# A nanobody against a Macrococcus gp6-like head-tail connector protein

The target is the phage gp6-like head-tail connector protein from Macrococcus.

Target sequence: MELEKVKTWLKIDGPDFDDEILDLISEAQSELLLSGVPNVEETDPAYPLYRKALKYIITRDFESRGMEDVEDKTLTSLVLKLKASVGS

Starting nanobody, numbered sequentially along the chain: QVQLQESGGGLVQAGGSLRLSCAASGRTSSINATGWFRQAPGKEREFVAAILRRDGRTNYADSVKGRFTISRDNAKNTVYLQMNSLKPEDTAVYYCAANASRPYRPAEYYWGQGTQVTVSS

The two are predicted to dock like this:
């Protein structure tokens, strides 16, 4: 997941938020690892779903800064689909 | 770059205990999360447990909850998996994996070589 691609997703220009965006990427990858989903290689058929999960987490956390303790049914569904796809 | 080395595997009787270690070297301060996975013969690799560096939050696979405990020693750059009440179905190669930050690039994943755990009945 490249920094510039994430900046495009979030509609951010220039370097002012680079450190915050790198933190969001790292946090999203760590959240997926904690859920049992390790890194998925770009050549893996599950990669589009993995990227979608990262985009979802990054966007959620960027837009909802300070909101927590809410069960995230969307993320749970994506994780379950990822576990099924990586296994196949 | 980060390098991970597992140790502590071996042969143990059912009901016994083992402690696995995942020692990290290199840019260890960049590690954000460490997890344990296992793979038994003829089965897919499965998640066992993970721990976040920042707040120490943990998660476990349902099959090991209450029996396994993940912990860390930051001074030694080592993550542990304490395995109690071992069962024959815990027999597998255990791998540690870490997610580590890089400047201007997404975090990179590192895997250890694995350590064998065999639980005899």
């Amino acid at each position: 997941m490249e920094l510039e691609k994430v900046k495009t997703w979030l509609k951010i220009d220039g370097p002012d938020f680079d450190d915050e965006i790198l933190d969001l990427i790292s946090e999203a990858q760590s959240e997926l690892l904690l859920s049992g989903v390790p890194n998925v290689e770009e050549t893996d058929p599950a990669y589009p779903l993995y990227r979608k999960a990262l985009k979802y987490i990054i966007t959620r956390d960027f837009e909802s800064r300070g909101m927590e303790d809410v069960e995230d049914k969307t993320l749970t569904s994506l994780v379950l689909k990822l576990k099924a796809s990586v296994g196949s | 770059q980060v390098q991970l080395q597992e140790s502590g595997g071996g042969l143990v009787q059912a009901g016994g205990s083992l402690r696995l270690s995942c020692a990290a070297s290199g840019r260890t301060s960049s590690i954000n999360a460490t997890g344990w996975f296992r793979q038994a013969p003829g089965k897919e690799r499965e998640f066992v447990a993970a721990i976040l560096r920042r707040d120490g939050r943990t998660n476990y696979a349902d099959s090991v909850k209450g029996r396994f405990t993940i912990s860390r020693d930051n001074a030694k750059n080592t993550v542990y998996l304490q395995m109690n009440s071992l069962k024959p179905e815990d027999t597998a190669v255990y791998y540690c994996a870490a997610n580590a930050s890089r400047p201007y690039r997404p975090a990179e994943y590192y895997w250890g070589q694995g350590t064998q755990v065999t639980v005899s009945s």

All structures and effects described here come from computation, and none has been measured experimentally.

## CDR3 and CDR1 along the target helix

Round 1 makes Asn99→Leu in the binder's CDR3, where the asparagine hydrogen-bonds to target Ser30. Swapped into the starting design, the mutation boosts predicted binding and becomes the baseline. Leu99 lies against target Gln29 and Ser30, while binder Asn32 loses its hydrogen bond to Ser26 and binder Ala33 slips off Ser30. Covering this stretch of helix with a nonpolar side chain seems to be worth more than the polar contacts given up.

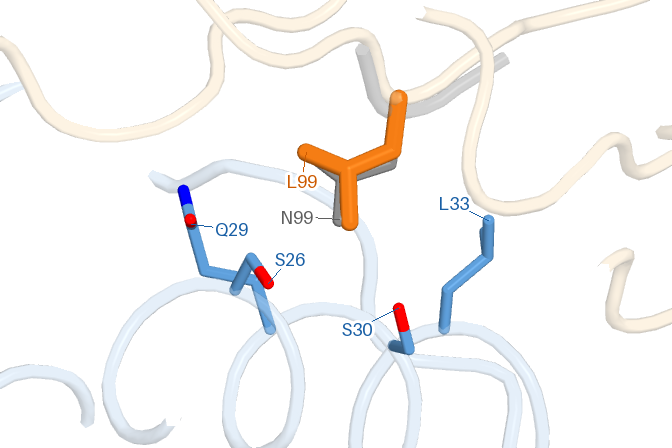
Asn99→Leu beside target Ser26, Gln29, Ser30 and Leu33, with the old side chain in gray, the new one in orange and target residues in blue. Only one of the repeated predictions is pictured each time, with dashes for its possible hydrogen bonds; the discussion ignores those that don't recur across predictions.

Round 2 pairs Asn32→His in CDR1 with Leu99→Asn. Asn32 only grazes target Ser26 and Ser30, and Leu99 covers Gln29 and Ser30. The pair appears to impair modelled binding severely. No reliable complex emerges, and although losing the leucine presumably costs something, the two effects cannot be separated.

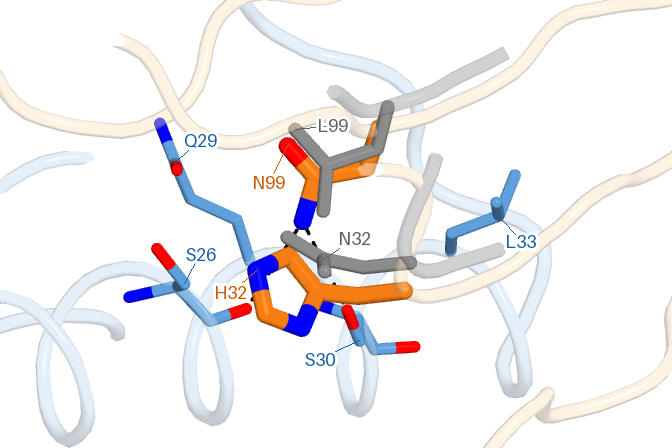
Asn32→His and Leu99→Asn with target Ser26, Gln29, Ser30 and Leu33.

Round 3 makes Asn32→Ser alone, at the same light contact with target Ser26 and Ser30. This mutation is expected to lower affinity sharply, and the binder finds no dependable placement. So faint a contact does not explain the loss; the asparagine may help shape CDR1.

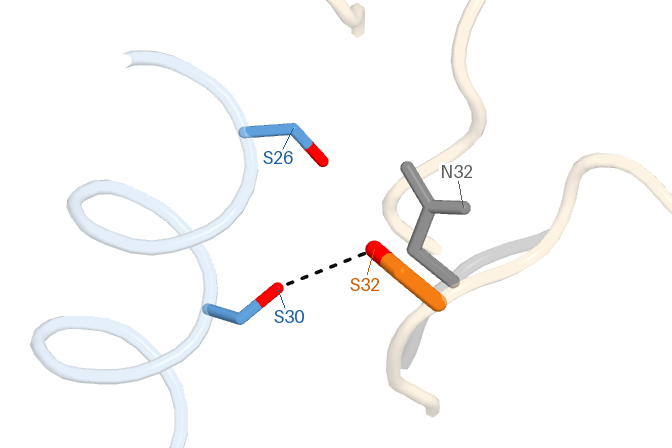
Asn32→Ser with target Ser26 and Ser30.

Round 4 puts Gly35→Trp on the binder, where the glycine just brushes target Leu33. Predicted binding is far down against the baseline, with no trustworthy docking. There is probably no room for an indole ring at a position that previously had no side chain.

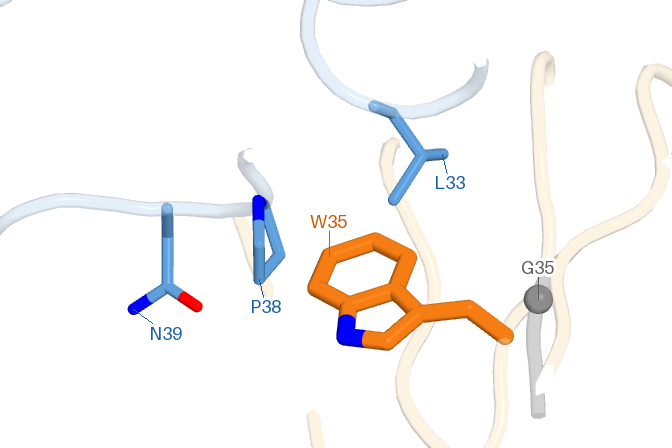
Gly35→Trp with target Leu33, Pro38 and Asn39.

## CDR2 at target Leu34, and the CDR3 loop

Round 5 makes Leu52→Phe in CDR2, where the leucine rests on target Ser30 and Leu34. Swapped into the baseline, it greatly weakens predicted binding, and the modelled complex becomes uncertain. The larger, rigid ring likely overfills the space against the helix.

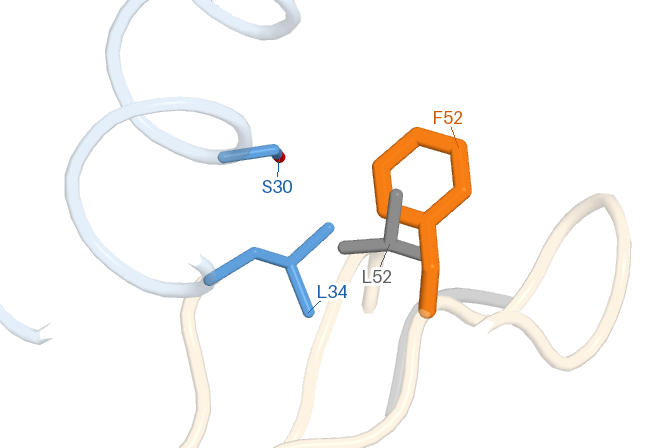
Leu52→Phe with target Ser30 and Leu34.

Round 6 combines Arg102→Gln and Arg105→Glu in CDR3. Arg102 has no lasting contact with the target, and Arg105 only skims target Leu22. Together they appear to have little effect on computed binding, and neither is kept. Gln102 stays clear of the target and Glu105 skims Leu22 as before, suggesting that both are too peripheral for their charge to matter much.

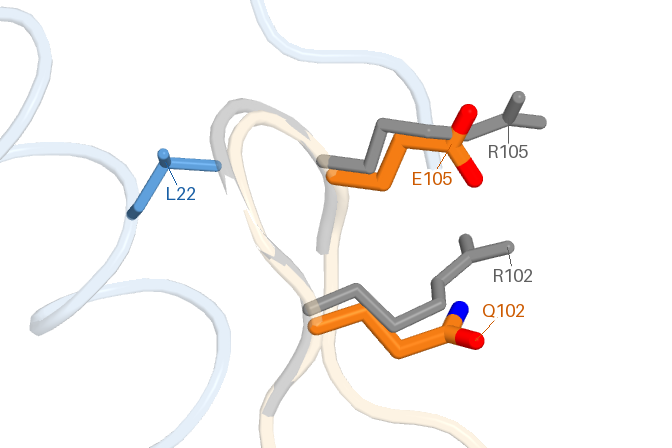
Arg102→Gln and Arg105→Glu with target Leu22.

Round 7 makes Asn59→Asp in CDR2. The asparagine leans on target Leu34 and hydrogen-bonds to its backbone. The mutation is expected to reduce affinity drastically, and no convincing binding mode remains. Aspartate has nearly the same shape but cannot donate a hydrogen bond, so it probably leaves a negative charge facing a backbone carbonyl.

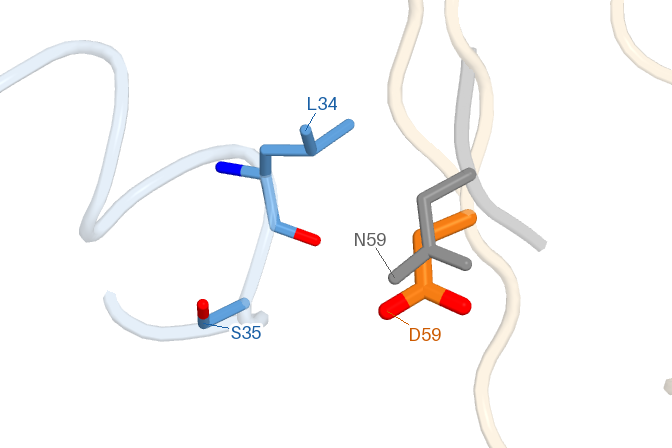
Asn59→Asp with target Leu34 and Ser35.

Round 8 tries Leu52→Asn, again replacing the leucine that sits on target Ser30 and Leu34. Computed binding is down relative to the baseline. Asn52 still touches Leu34 and adds a hydrogen bond to Ser30, which apparently does not repay the cost of placing a polar amide against a hydrophobic side chain.

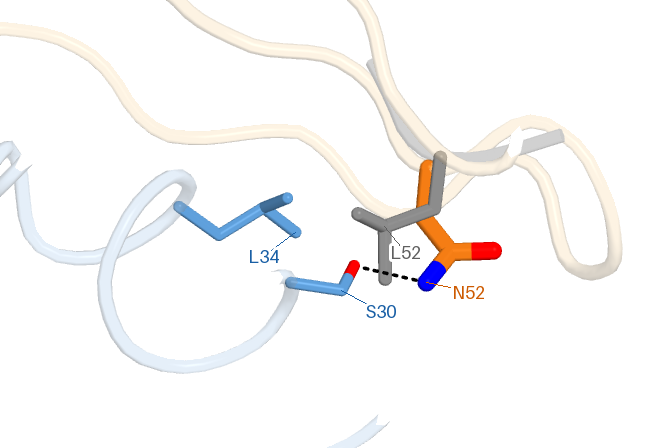
Leu52→Asn with target Ser30 and Leu34.

## The target's Pro38 loop and the neighboring helix

Round 9 makes Tyr109→Arg in CDR3. The tyrosine lies across target Leu33, Pro38 and Asn39 and hydrogen-bonds to the backbone of Gln29. In the baseline background, the change badly impairs predicted binding and leaves the binder's position unresolved. A flexible, charged arginine is likely a poor substitute for a flat ring that spans the helix and the loop.

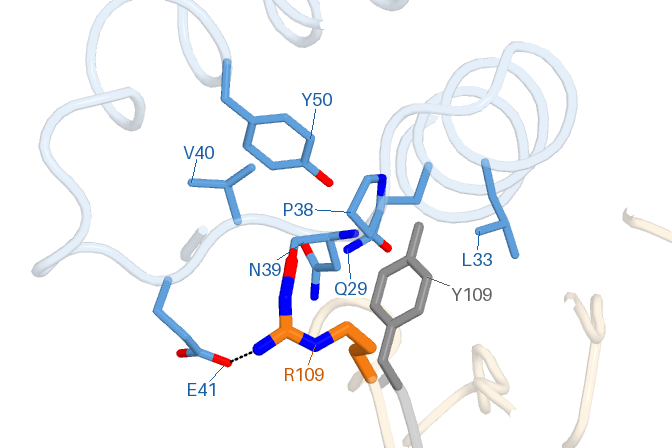
Tyr109→Arg with target Gln29, Leu33, Pro38, Asn39, Val40, Glu41 and Tyr50.

Round 10 tests Leu52→Pro at the CDR2 contact with target Ser30 and Leu34. It appears to leave modelled binding about the same, and the baseline keeps its leucine. Pro52 touches only Leu34. Elsewhere, binder Ala33 reaches Leu34 and the backbone of binder Ala107 hydrogen-bonds to Ser26, while binder Arg54 loses its salt bridge to Glu27 and Asn59 no longer leans on Leu34. These shifts may cancel. Taken with phenylalanine and asparagine, proline suggests that position 52 suits a nonpolar residue of modest size.

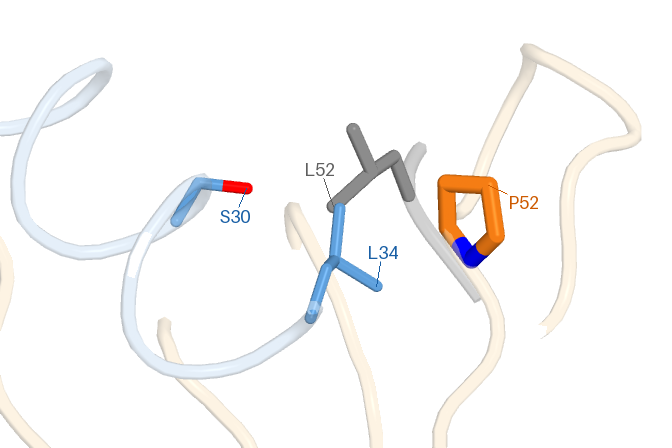
Leu52→Pro with target Ser30 and Leu34.

Round 11 makes Leu99→Gly, removing the binder side chain that covers target Gln29 and Ser30. This is expected to lower affinity steeply, and no credible complex is found. Glycine probably leaves a gap and loosens CDR3, consistent with leucine's advantage over asparagine here.

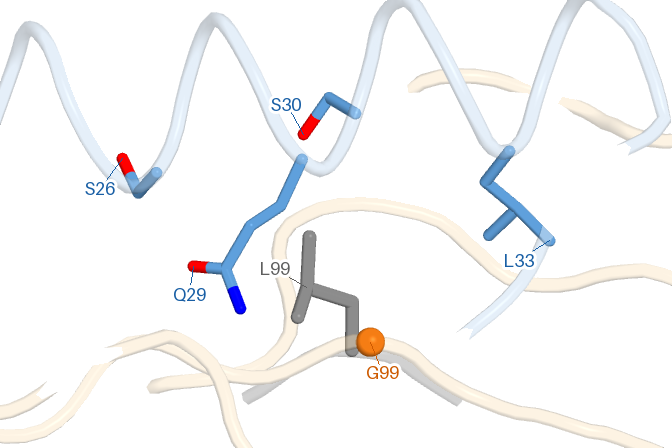
Leu99→Gly, with the variant laid onto the earlier design's pose, beside target Ser26, Gln29, Ser30 and Leu33.

## CDR3 near target Leu22 and Ser26

Round 12 puts Pro106→Gln on the binder, where the proline sits against target Leu22 and Ile25. Predicted binding falls below the baseline. Gln106 hydrogen-bonds to the backbone of target Met1 through both its own backbone and its side chain, bonds to Asn39, and touches Met1 and Gln29. These new contacts seemingly fail to make up for the proline's hydrophobic contact and the stiffness it gives the loop.

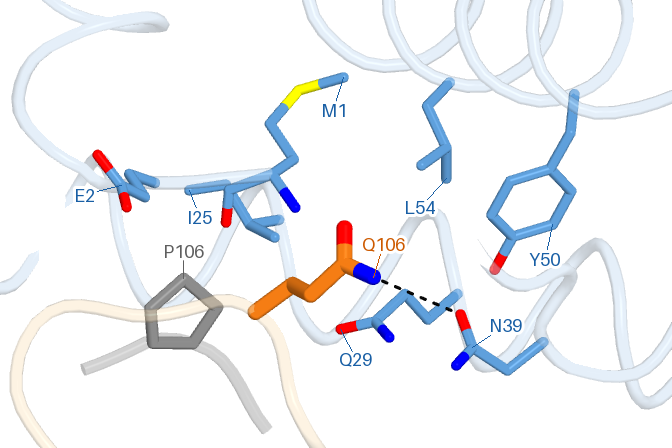
Pro106→Gln with target Met1, Glu2, Ile25, Gln29, Asn39, Tyr50 and Leu54.

Round 13 combines Tyr104→Gly and Ala107→Ser in CDR3. Tyr104 lightly touches target Leu3 and Leu22, and the backbone of Ala107 hydrogen-bonds to target Gln29. Swapped in together, they strengthen predicted binding, and both enter the baseline. Gly104 only grazes Leu22, Ser107 hydrogen-bonds to target Ser26, and binder Asn32 regains its bond to Ser26. The added hydroxyl may help, or glycine may let the loop settle, but neither mutation can be credited alone.

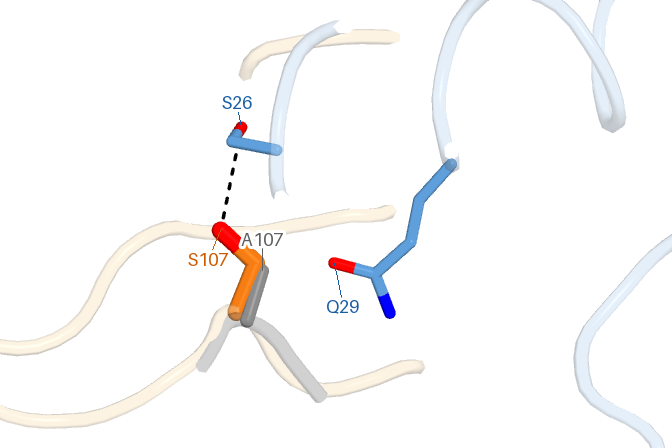
Ala107→Ser with target Ser26 and Gln29.

## The CDR1 and CDR3 residues facing target Ser26 to Asn39

Round 14 makes Gly35→Val, where the binder's glycine makes only glancing contact with target Leu33. The mutation appears to harm computed binding greatly, giving no well-defined complex. Since valine fares as poorly as tryptophan, even a small branched side chain may crowd the interface or disturb the nanobody's own packing.

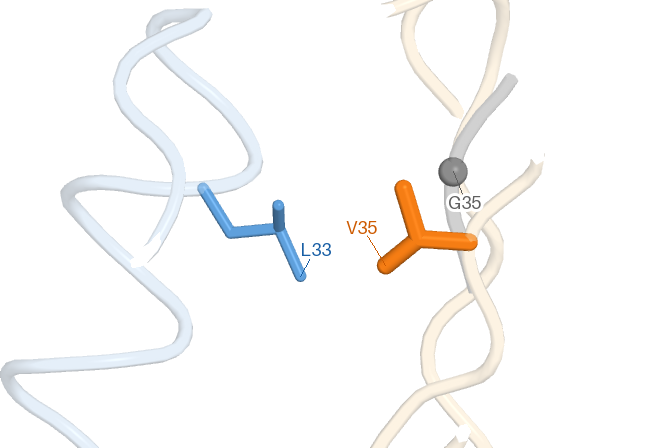
Gly35→Val with target Leu33.

Round 15 pairs Ser101→Asp with Pro103→Glu, at CDR3 positions that have no persistent target contact in the baseline. The pair is expected to leave affinity essentially intact and is not carried forward. Asp101 hydrogen-bonds to target Ser26, Glu103 remains out of contact, and binder Pro106 picks up contact with Ile25. An exposed hydrogen bond may gain little over the bonds to water that it replaces.

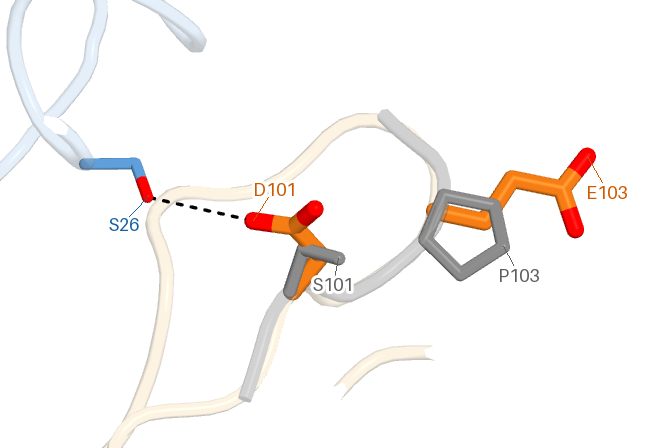
Ser101→Asp and Pro103→Glu with target Ser26.

Round 16 makes Ala97→Glu at the base of CDR3, where the alanine has no regular contact with the target. Predicted binding is up against the baseline, and the mutation is kept. Glu97 lies along target Pro38 and hydrogen-bonds to the backbone of Asn39. Binder Ser107 switches its bond from Ser26 to Gln29, and binder Tyr109 gains contact with Gln29 and a hydrogen bond to target Tyr50. Meanwhile, binder Asn32 lets go of Ser26 and Pro106 leaves Leu22. The longer side chain likely anchors the binder to the target's loop, with its carboxylate accepting a bond from a backbone amide.

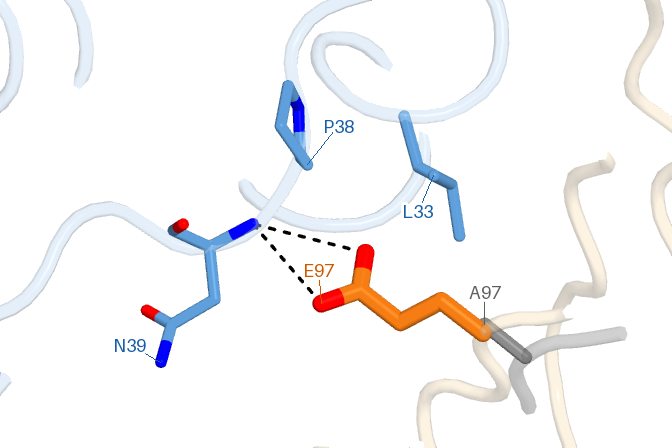
Ala97→Glu with target Leu33, Pro38 and Asn39.

## The whole interface

The best design carries Ala97→Glu, Asn99→Leu, Tyr104→Gly and Ala107→Ser. It is predicted to bind far better than the starting nanobody, though confidence in its modelled interface is only moderate.

Final sequence: QVQLQESGGGLVQAGGSLRLSCAASGRTSSINATGWFRQAPGKEREFVAAILRRDGRTNYADSVKGRFTISRDNAKNTVYLQMNSLKPEDTAVYYCEALASRPGRPSEYYWGQGTQVTVSS

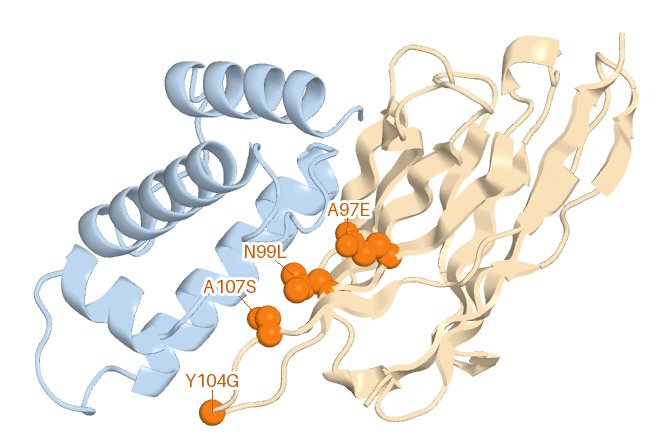
The whole final complex, with the target in pale blue, the binder in pale orange and the side chains that differ from the start as orange spheres.

## What this target wants from a binder

The predictions favor a binder that covers the target helix from Glu27 to Leu34 and grips the following loop at Gly36, Pro38 and Asn39.

On the helix, they favor leucine at binder position 99, over Gln29 and Ser30, and a modest nonpolar residue, leucine or proline, at 52. Binder Ala50 and Arg57 also surround target Leu34, and Asn59 appears to be needed as a hydrogen-bond donor to its backbone. Binder Arg54 forms a salt bridge with Glu27, although the Pro52 variant loses it with no net predicted cost. Ser107, favored as a pair with Gly104, bonds to Gln29.

At the loop, they favor glutamate at binder position 97, reaching the Asn39 backbone, and tyrosine at 109, touching Gln29 and Asn39 and bonding to Tyr50. The framework aromatics Phe37, Phe47 and Trp111 cover the target's Leu33, Gly36 and Pro38 between them, though their importance is untested.

The predictions argue against adding bulk at binder Gly35, putting phenylalanine or asparagine at 52, aspartate at 59, glycine at 99, glutamine at 106 or arginine at 109. Asn32 is best retained despite its weak contact. The charge changes tried at positions 101, 102, 103 and 105 bring no predicted gain, and a new hydrogen bond does not reliably compensate for lost nonpolar packing.